# Interface mutations in a minibinder against a Bacillales HDIG-domain protein

## Starting design

The starting design is a 69-residue minibinder that lays three helices against a mostly helical surface of its target, a putative nucleotidyltransferase with an HDIG domain from Bacillales. All structures and binding effects described here come from computation, not from experiment.

Target sequence, possibly a single domain of the protein: MYDVLLDSQSLFLQLFNMYNGEQEWEKGKALFVSISCRDLATANHSLVVGYIAYHITINIRLASCNAERMFLAGLLHDIGKLSMPDSILKSSQRLNTEERKLVIEHVKVGHDALKQLDFGPDILQFCYSHHERLDGSGYPQGTTNLNEIGCIAAISDIYSALKLPRSYRSNCLSDKEIIEFLFQYDNQFNRNYTYILKSFLNKRSSNNLSKIDELIIK

Starting binder sequence: MSLDELHRRVVEEYANASVEELKEAAEGLHRKLKRSSREGNYAQLGRYVLAYVTVLLRYRLAKKEEEEQ

In silico complex, binder last:
């Protein structure tokens, strides 16, 4: 049995080995380590977001963004949560209205930190847009003009949030349930990118079954 | 010092800070994180980023309150 987090960690190791010594990647690794030291749940979430963003991107026909950079963007998208108190980060209860205001601000402070550290515009856009929705119901802008990166970020973030356990919720959604949710809200999430994710998840599931069959037969 | 403890100390240090004091603190931390980045001091970089975003969050909230009054 494989889980998406193990595959995300494998991709992390592959890419950081490939980009060893590259300044932007070294800065990104340092920031991700800080996220990890602050809150493991956020770090695991960020790994899965980056992994899903990577795999959506490599399957977009004539993509304008780079999949390896989308992985890095996903790793860093929640850097603003370093500013959150433990009562919010580690809460076992749903957030109240005032706590939600703080969480909404994490996008803006995270985006500013990445900008001040000279991360590329693709990484900045991912961070700023990951809570935006196609129908304008998102934040911080409430835009209806969500670009390729924003659409990837929104789907990737929601997938991870529904897939991984949360402190106040022990039951996670299956890949099938997550895909059904995304199609149900295709006024918020790009339908074509949801199809790409569905195809990737189905292929991944089929490959895992083949690996199990090999262990049983051999 | 853990990052959890650093966060707590930064929140305490600026608990009663004015909007102007928060702005000045954010500007100082911005200069320090830029220096850490330029010098390749990536262990310290993460700590300055934590302090920076913590003060910046407080500044942004305090500024919004000032504008609403």
């Amino acid at each position: 049995m494989y889980d998406v987090l193990l595959d995300s960690q494998s991709l992390f190791l592959q890419l950081f080995n490939m980009y060893n010594g590259e300044q932007e990647w070294e800065k990104g690794k340092a920031l991700f380590v800080s996220i990890s030291c602050r809150d493991l749940a956020t770090a695991n979430h960020s790994l899965v977001v980056g992994y899903i963003a990577y795999h959506i991107t490599i399957n977009i026909r004539l993509a304008s963004c780079n999949a390896e950079r989308m992985f890095l963007a996903g790793l860093l998208h929640d850097i603003g949560k370093l500013s959150m108190p433990d009562s919010i980060l580690k809460s076992s209860q749903r957030l109240n209205t005032e706590e939600r205001k703080l969480v909404i601000e994490h996008v803006k402070v995270g985006h500013d930190a990445l900008k001040q550290l000279d991360f590329g515009p693709d990484i900045l856009q991912f961070c700023y847009s990951h809570h935006e929705r196609l129908d304008g119901s998102g934040y911080p802008q409430g835009t209806t003009n969500l670009n390729e990166i924003g659409c990837i970020a929104a789907i990737s973030d929601i997938y991870s949030a529904l897939k991984l356990p949360r402190s106040y919720r022990s039951n996670c959604l299956s890949d099938k349930e997550i895909i059904e949710f995304l199609f149900q809200y295709d006024n918020q999430f790009n339908r074509n990118y949801t199809y790409i994710l569905k195809s990737f998840l189905n292929k991944r599931s089929s490959n895992n079954l083949s690996k199990i069959d090999e262990l049983i037969i051999k | 010092m853990s990052l959890d403890e650093l966060h707590r100390r930064v929140v305490e240090e600026y608990a009663n800070a004015s909007v102007e004091e928060l702005k000045e603190a954010a500007e100082g931390l911005h200069r320090k994180l830029k220096r850490s980045s330029r010098e390749g001091n990536y262990a310290q970089l993460g700590r300055y980023v934590l302090a920076y975003v913590t003060v910046l969050l407080r500044y942004r909230l305090a500024k919004k309150e000032e504008e609403e009054q």

Binder helix 3 supplies most of the interface. It runs from Tyr42, which rests on target Glu26, Lys27 and Ala30, through a largely nonpolar middle to Arg60 and Lys64, which form salt bridges with target Glu105. On helix 1, Leu3, Asp4 and His7 gather around target Cys37 and Arg38. On helix 2, His30, Leu33 and Lys34 meet the target stretch from Gln116 to Asp118. Each trial mutates the current lead, initially this design, and is compared with it.

## Trial 1: H7Y

Introducing H7Y into the binder leaves its predicted affinity for the target about unchanged. On helix 1, His7 lies against target Arg38, Ser83, Met84 and Pro85. Tyrosine covers the same residues and keeps a hydrogen bond to the Ser83 backbone, but loses those to Arg38 and the Met84 backbone. Ring packing may therefore matter more here than the lost bonds. His7 is retained.

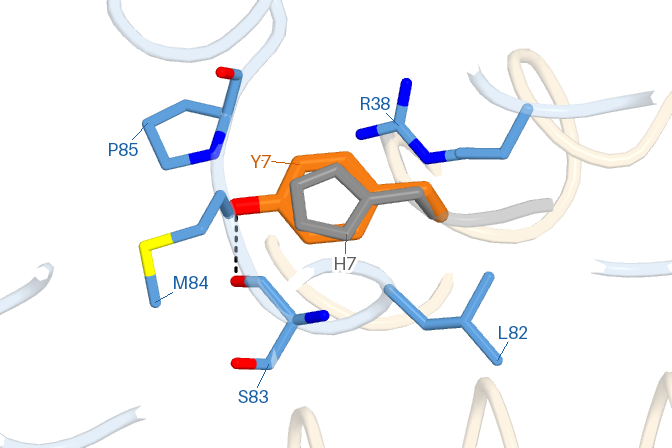
H7Y, with the old side chain in gray, the new one in orange, and target Arg38, Leu82, Ser83, Met84 and Pro85 in blue. Only one of the repeated predictions is pictured each time, with dashes for its possible hydrogen bonds; the text follows the consensus of the predictions, so the two can differ.

## Trial 2: S37M/Y52F/L56P

The main finding for S37M/Y52F/L56P is that it greatly weakens the predicted interaction. In the current lead, binder Ser37 only grazes the target, Tyr52 hydrogen-bonds to target Asp112, and Leu56 rests on target Val109 and Asp112. The variant cannot be placed reliably on the target, so its contacts are unknown. Proline lacks a backbone amide hydrogen and could disrupt helix 3, although its effect is not separated from the others. All three mutations are discarded.

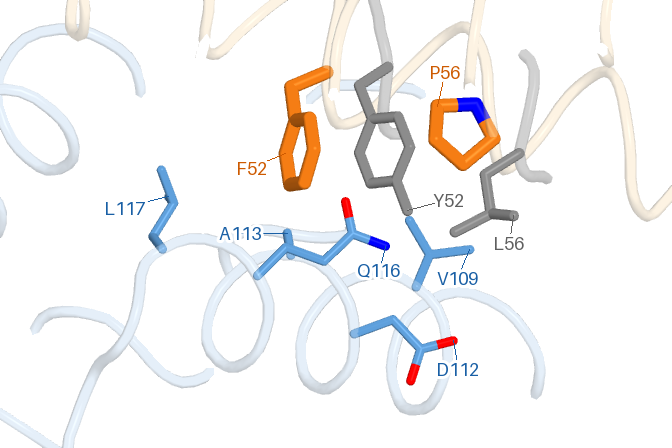
Y52F and L56P with target Val109, Asp112, Ala113, Gln116 and Leu117.

## Trial 3: L50W

For the L50W variant, the computed affinity declines sharply. Leu50, on binder helix 3, sits against target Leu82. Tryptophan keeps that contact, hydrogen-bonds to the Leu82 backbone and extends to target Cys37 and Arg38. However, Arg38 loses its salt bridge with binder Asp4 and its packing with binder His7. The large indole appears to make its contacts at the expense of helix 1, and Leu50 stays.

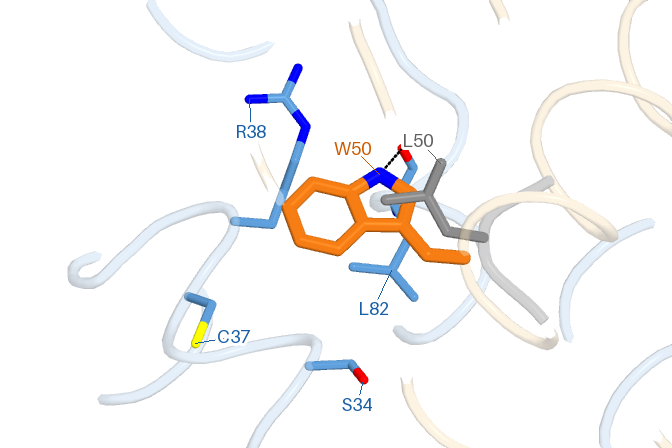
L50W with target Ser34, Cys37, Arg38 and Leu82.

## Trial 4: L3M

The L3M form of the binder is predicted to grip the target more tightly. Near the start of helix 1, Leu3 contacts target Ser34 and Cys37, and methionine keeps both while also reaching Arg38. Its longer, unbranched chain plausibly follows the surface to the arginine without displacing neighboring side chains. The variant becomes the current lead.

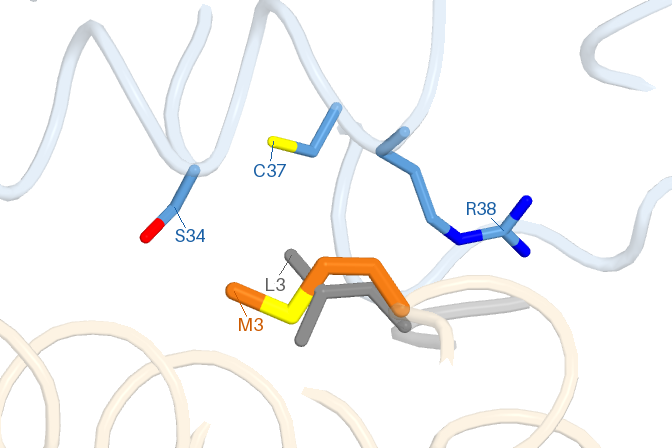
L3M with target Ser34, Cys37 and Arg38.

## Trial 5: S37Q

The modelled affinity of the S37Q variant, set against the current lead, comes out about even. Ser37 on binder helix 2 makes only glancing contact with target Gln23, Lys27 and Leu117. Glutamine lies against Lys27 and Leu117 and hydrogen-bonds to Lys27 and Asp118, while binder Tyr52 loses contact with target Ala113. The cost of desolvating and ordering a flexible polar chain may cancel the gains. The mutation is not kept.

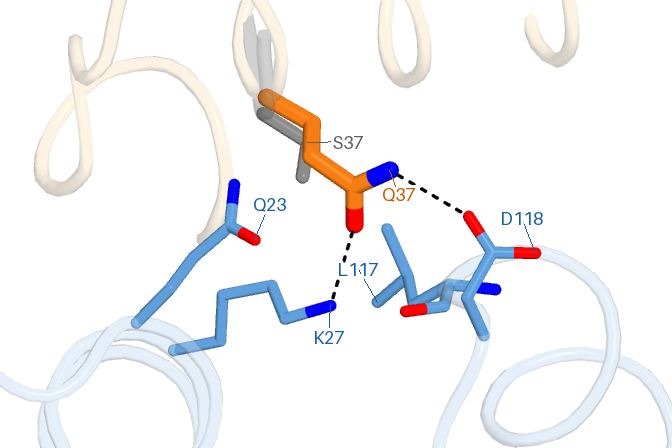
S37Q with target Gln23, Lys27, Leu117 and Asp118.

## Trial 6: Y42Q

With Y42Q, the expected affinity for the target falls. Tyr42, early in binder helix 3, spans target Glu26, Lys27 and Ala30, whereas glutamine touches only Ala30. A broad ring probably covers the aliphatic parts of the two charged side chains better than a narrow amide can. Tyr42 is retained.

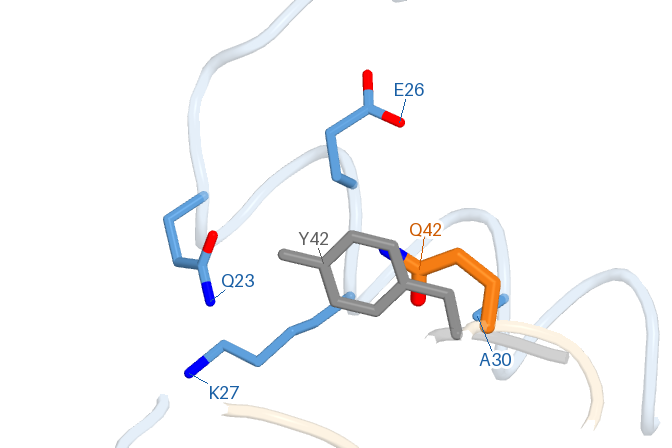
Y42Q with target Gln23, Glu26, Lys27 and Ala30.

## Trial 7: L50Y/V53M/T54Y

Introducing L50Y/V53M/T54Y into binder helix 3 greatly decreases predicted affinity. Tyr50 contacts target Leu82 as leucine does, and Tyr54, like threonine in the current lead, hardly engages the target. Val53 lies on target Leu82, Ser83 and Val109, while Met53 leaves Ser83 and reaches on to Ile79, Gly80 and Ala113. Binder Met3 also loses target Ser34 and Arg38. Added bulk in the center may shift helix 1, although no single mutation can be blamed. The current lead is unchanged.

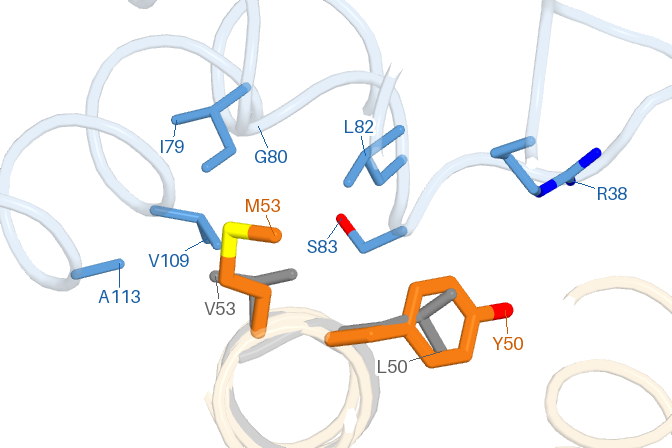
V53M and L50Y with target Arg38, Ile79, Gly80, Leu82, Ser83, Val109 and Ala113.

## Trial 8: M3Q/D4E/G46P

The net effect of M3Q/D4E/G46P is to weaken the computed interaction. Binder Gln3 keeps the methionine's contacts with target Cys37 and Arg38 but loses Ser34. Glu4 gives up the aspartate's salt bridges to target Arg38 and Lys90, yet remains near the negative charge of target Asp86. On helix 3, Pro46 meets target Ala30 and Ser34, where glycine makes little contact, and binder Tyr42 loses target Ala30. The broken salt bridges are a plausible cause, but the trial does not isolate them. None of the mutations is carried forward.

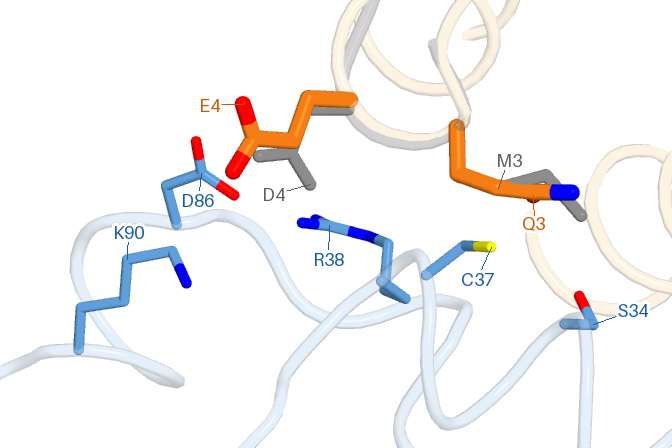
M3Q and D4E with target Ser34, Cys37, Arg38, Asp86 and Lys90.

## Trial 9: T54I

For the T54I variant, the predicted affinity declines. Thr54 on binder helix 3 only brushes target Leu82 and Ser83 in the current lead. Isoleucine settles against Ser83, but binder His7 stops packing there and binder Asp4 loses its salt bridge to target Lys90. The larger side chain may compete with helix 1 for the same surface. Thr54 stays.

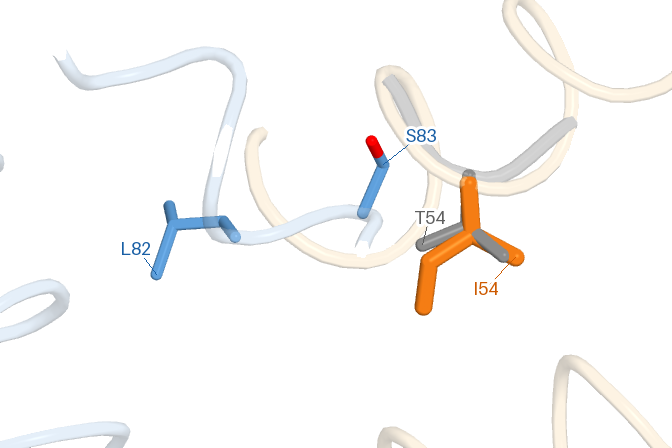
T54I with target Leu82 and Ser83.

## Trial 10: L61I

The L61I form is expected to hold the target about as tightly as the current lead. Both isomers contact target Leu102 from the far end of helix 3. Elsewhere, binder Leu57 gains target Met84 and binder Tyr42 loses target Ala30. This peripheral nonpolar site seems to accept either branching pattern, and Leu61 is retained.

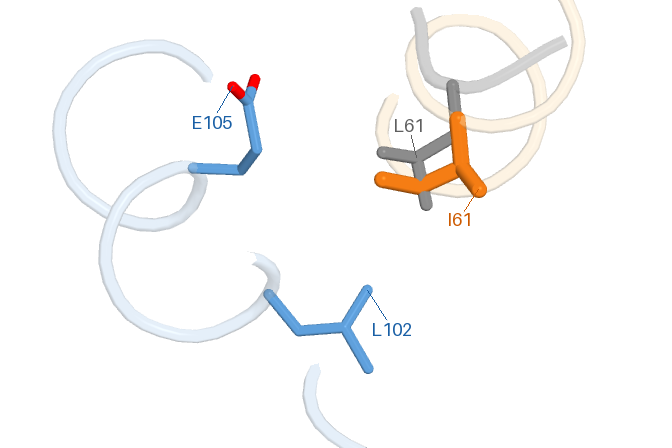
L61I with target Leu102 and Glu105.

## Trial 11: R60L

Set against the current lead, the R60L variant comes out behind in computed affinity. Arg60 on binder helix 3 forms a salt bridge with target Glu105 and lies along target Lys108, despite their shared positive charge. Leucine scarcely reaches target Glu105 and Val109. The salt bridge and packing apparently outweigh any repulsion, and Arg60 stays.

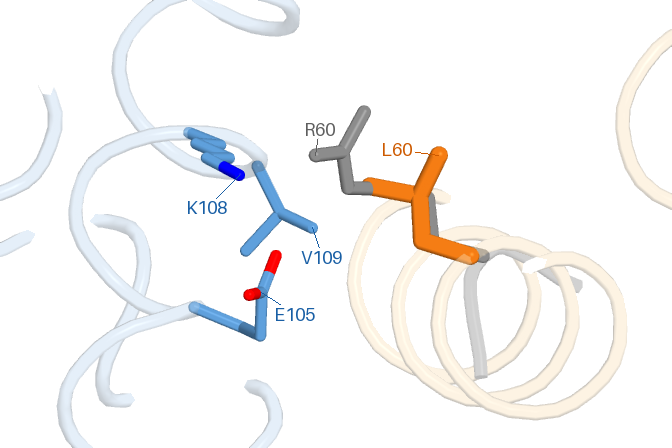
R60L with target Glu105, Lys108 and Val109.

## Trial 12: Y42M/G46Y/L50Y

With Y42M/G46Y/L50Y, the predicted affinity falls steeply. On helix 3 of the current lead, Tyr42 covers target Glu26, Lys27 and Ala30, Gly46 skims target Leu31 and Ser34, and Leu50 meets target Leu82. No dependable bound arrangement emerges for the variant, so contacts cannot explain the result. Two new aromatic rings a helical turn apart may be too bulky for this face. The set is discarded.

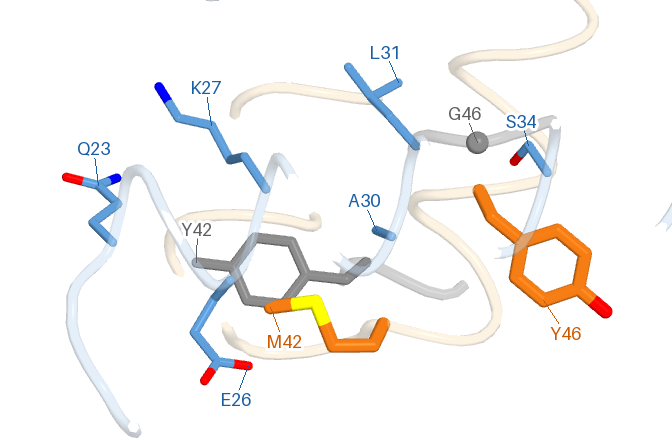
Y42M and G46Y with target Gln23, Glu26, Lys27, Ala30, Leu31 and Ser34.

## Trial 13: G46N

Introducing G46N greatly decreases the binder's modelled affinity. Unlike glycine, asparagine presses against target Ala30 and Ser34, hydrogen-bonding to Ser34 and the Ala30 backbone. Along helix 3, however, Leu45 loses target Lys27 and Tyr52 loses target Ala113. Glycine probably lets the helix approach closely, an advantage that the new hydrogen bonds do not replace. Gly46 is retained.

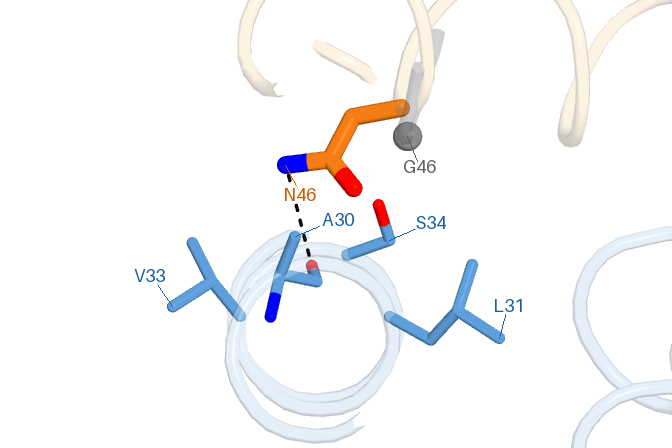
G46N with target Ala30, Leu31, Val33 and Ser34.

## Trial 14: L33M/S37A/V53T

The main result for L33M/S37A/V53T is that it strengthens the predicted interaction. On binder helix 2, Met33 keeps the leucine's contact with target Leu117 and adds Gln116, while Ala37 remains as marginal as serine. On helix 3, Thr53 touches target Leu82, Ser83 and Val109 more lightly than valine does. Binder Thr54 now rests on target Ser83, and binder Tyr52 loses target Gln116. The methionine's reach or a small resettling of helix 3 could account for the gain, but the contributions cannot be separated. All three mutations join L3M in the current lead.

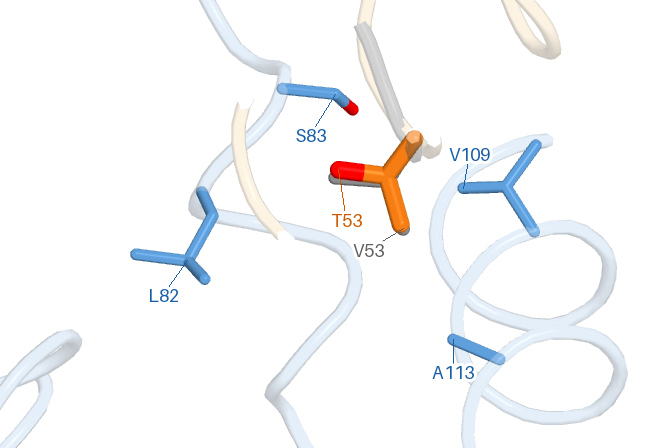
V53T with target Leu82, Ser83, Val109 and Ala113.

## Trial 15: K34H

The K34H form is predicted to grip the target less tightly. Lys34 on binder helix 2 hydrogen-bonds to the backbone of target Gln116, whereas histidine makes only faint contact with Gln116 and Asp118. Binder Tyr52 regains Gln116, apparently without making up the loss. Histidine is probably too short and rigid to stand in for the lysine, which is kept.

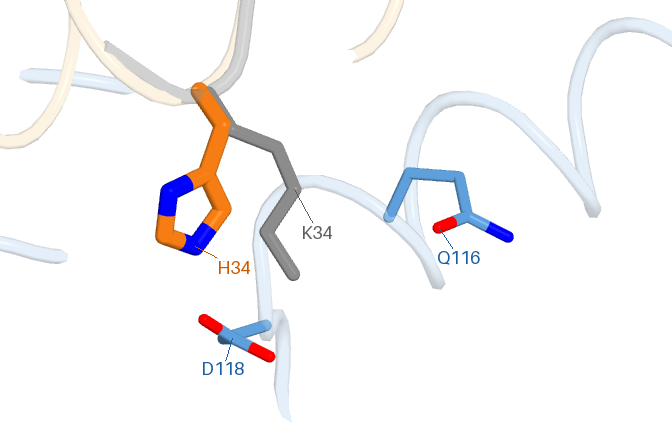
K34H with target Gln116 and Asp118.

## Trial 16: H30A

With H30A, the computed affinity rises. His30 on binder helix 2 both contacts and hydrogen-bonds to target Gln116, and alanine keeps only the packing. Binder Lys34 now lies against Gln116 with a new hydrogen bond to it, and binder Ala37 meets target Lys27, although binder Tyr52 loses its hydrogen bond and packing with target Asp112. Removing the ring may let helix 2 sit closer to the target. The mutation is carried forward.

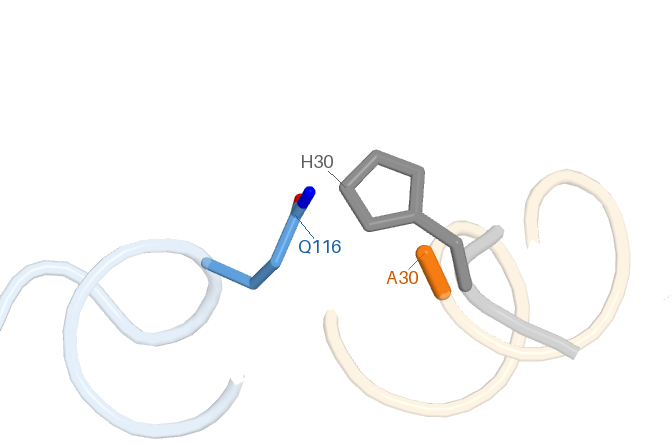
H30A with target Gln116.

## The L3M/H30A/L33M/S37A/V53T design

The best design overall carries L3M/H30A/L33M/S37A/V53T. It is predicted to bind far better than the starting design, and its interface is modelled with confidence.

Final binder sequence: MSMDELHRRVVEEYANASVEELKEAAEGLARKMKRSAREGNYAQLGRYVLAYTTVLLRYRLAKKEEEEQ

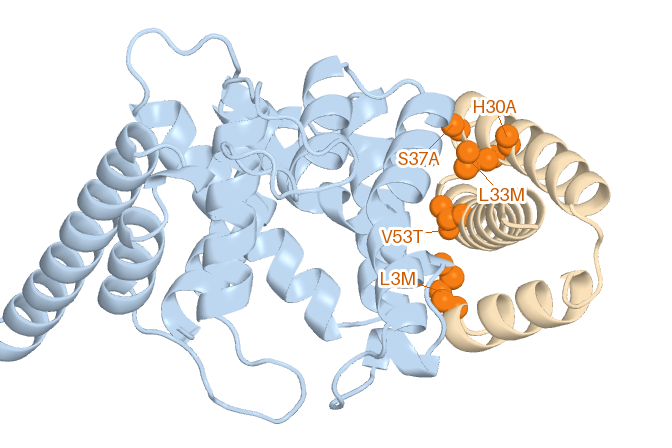
The whole final complex, with the target in pale blue, the binder in pale orange and the side chains that differ from the start as orange spheres.

## What the predictions favor against this target

The predictions favor a closely seated helix 3. Binder Leu45, Val49, Leu50, Leu56 and Leu57 together cover a surface that includes target Leu31, Ile79, Leu82, Leu102, Val109 and Leu117. An aromatic ring suits binder position 42, either leucine or isoleucine serves at 61, and long positive side chains at 60 and 64 pair with target Glu105.

On helix 1, the favored arrangement around target Arg38 is methionine at 3, aspartate at 4, and histidine or tyrosine at 7. On helix 2, it is alanine at 30 and lysine at 34, both against target Gln116. Binder Met33, Ala37 and Thr53 are supported only as a group.

The predictions argue against replacing glycine at binder position 46, placing a large aromatic at 50, enlarging 54 and, less directly, putting proline within helix 3. Extra local contacts from bulkier residues in the center repeatedly come with lost contacts elsewhere, so the favored binder keeps that face compact enough for all three helices to reach the target.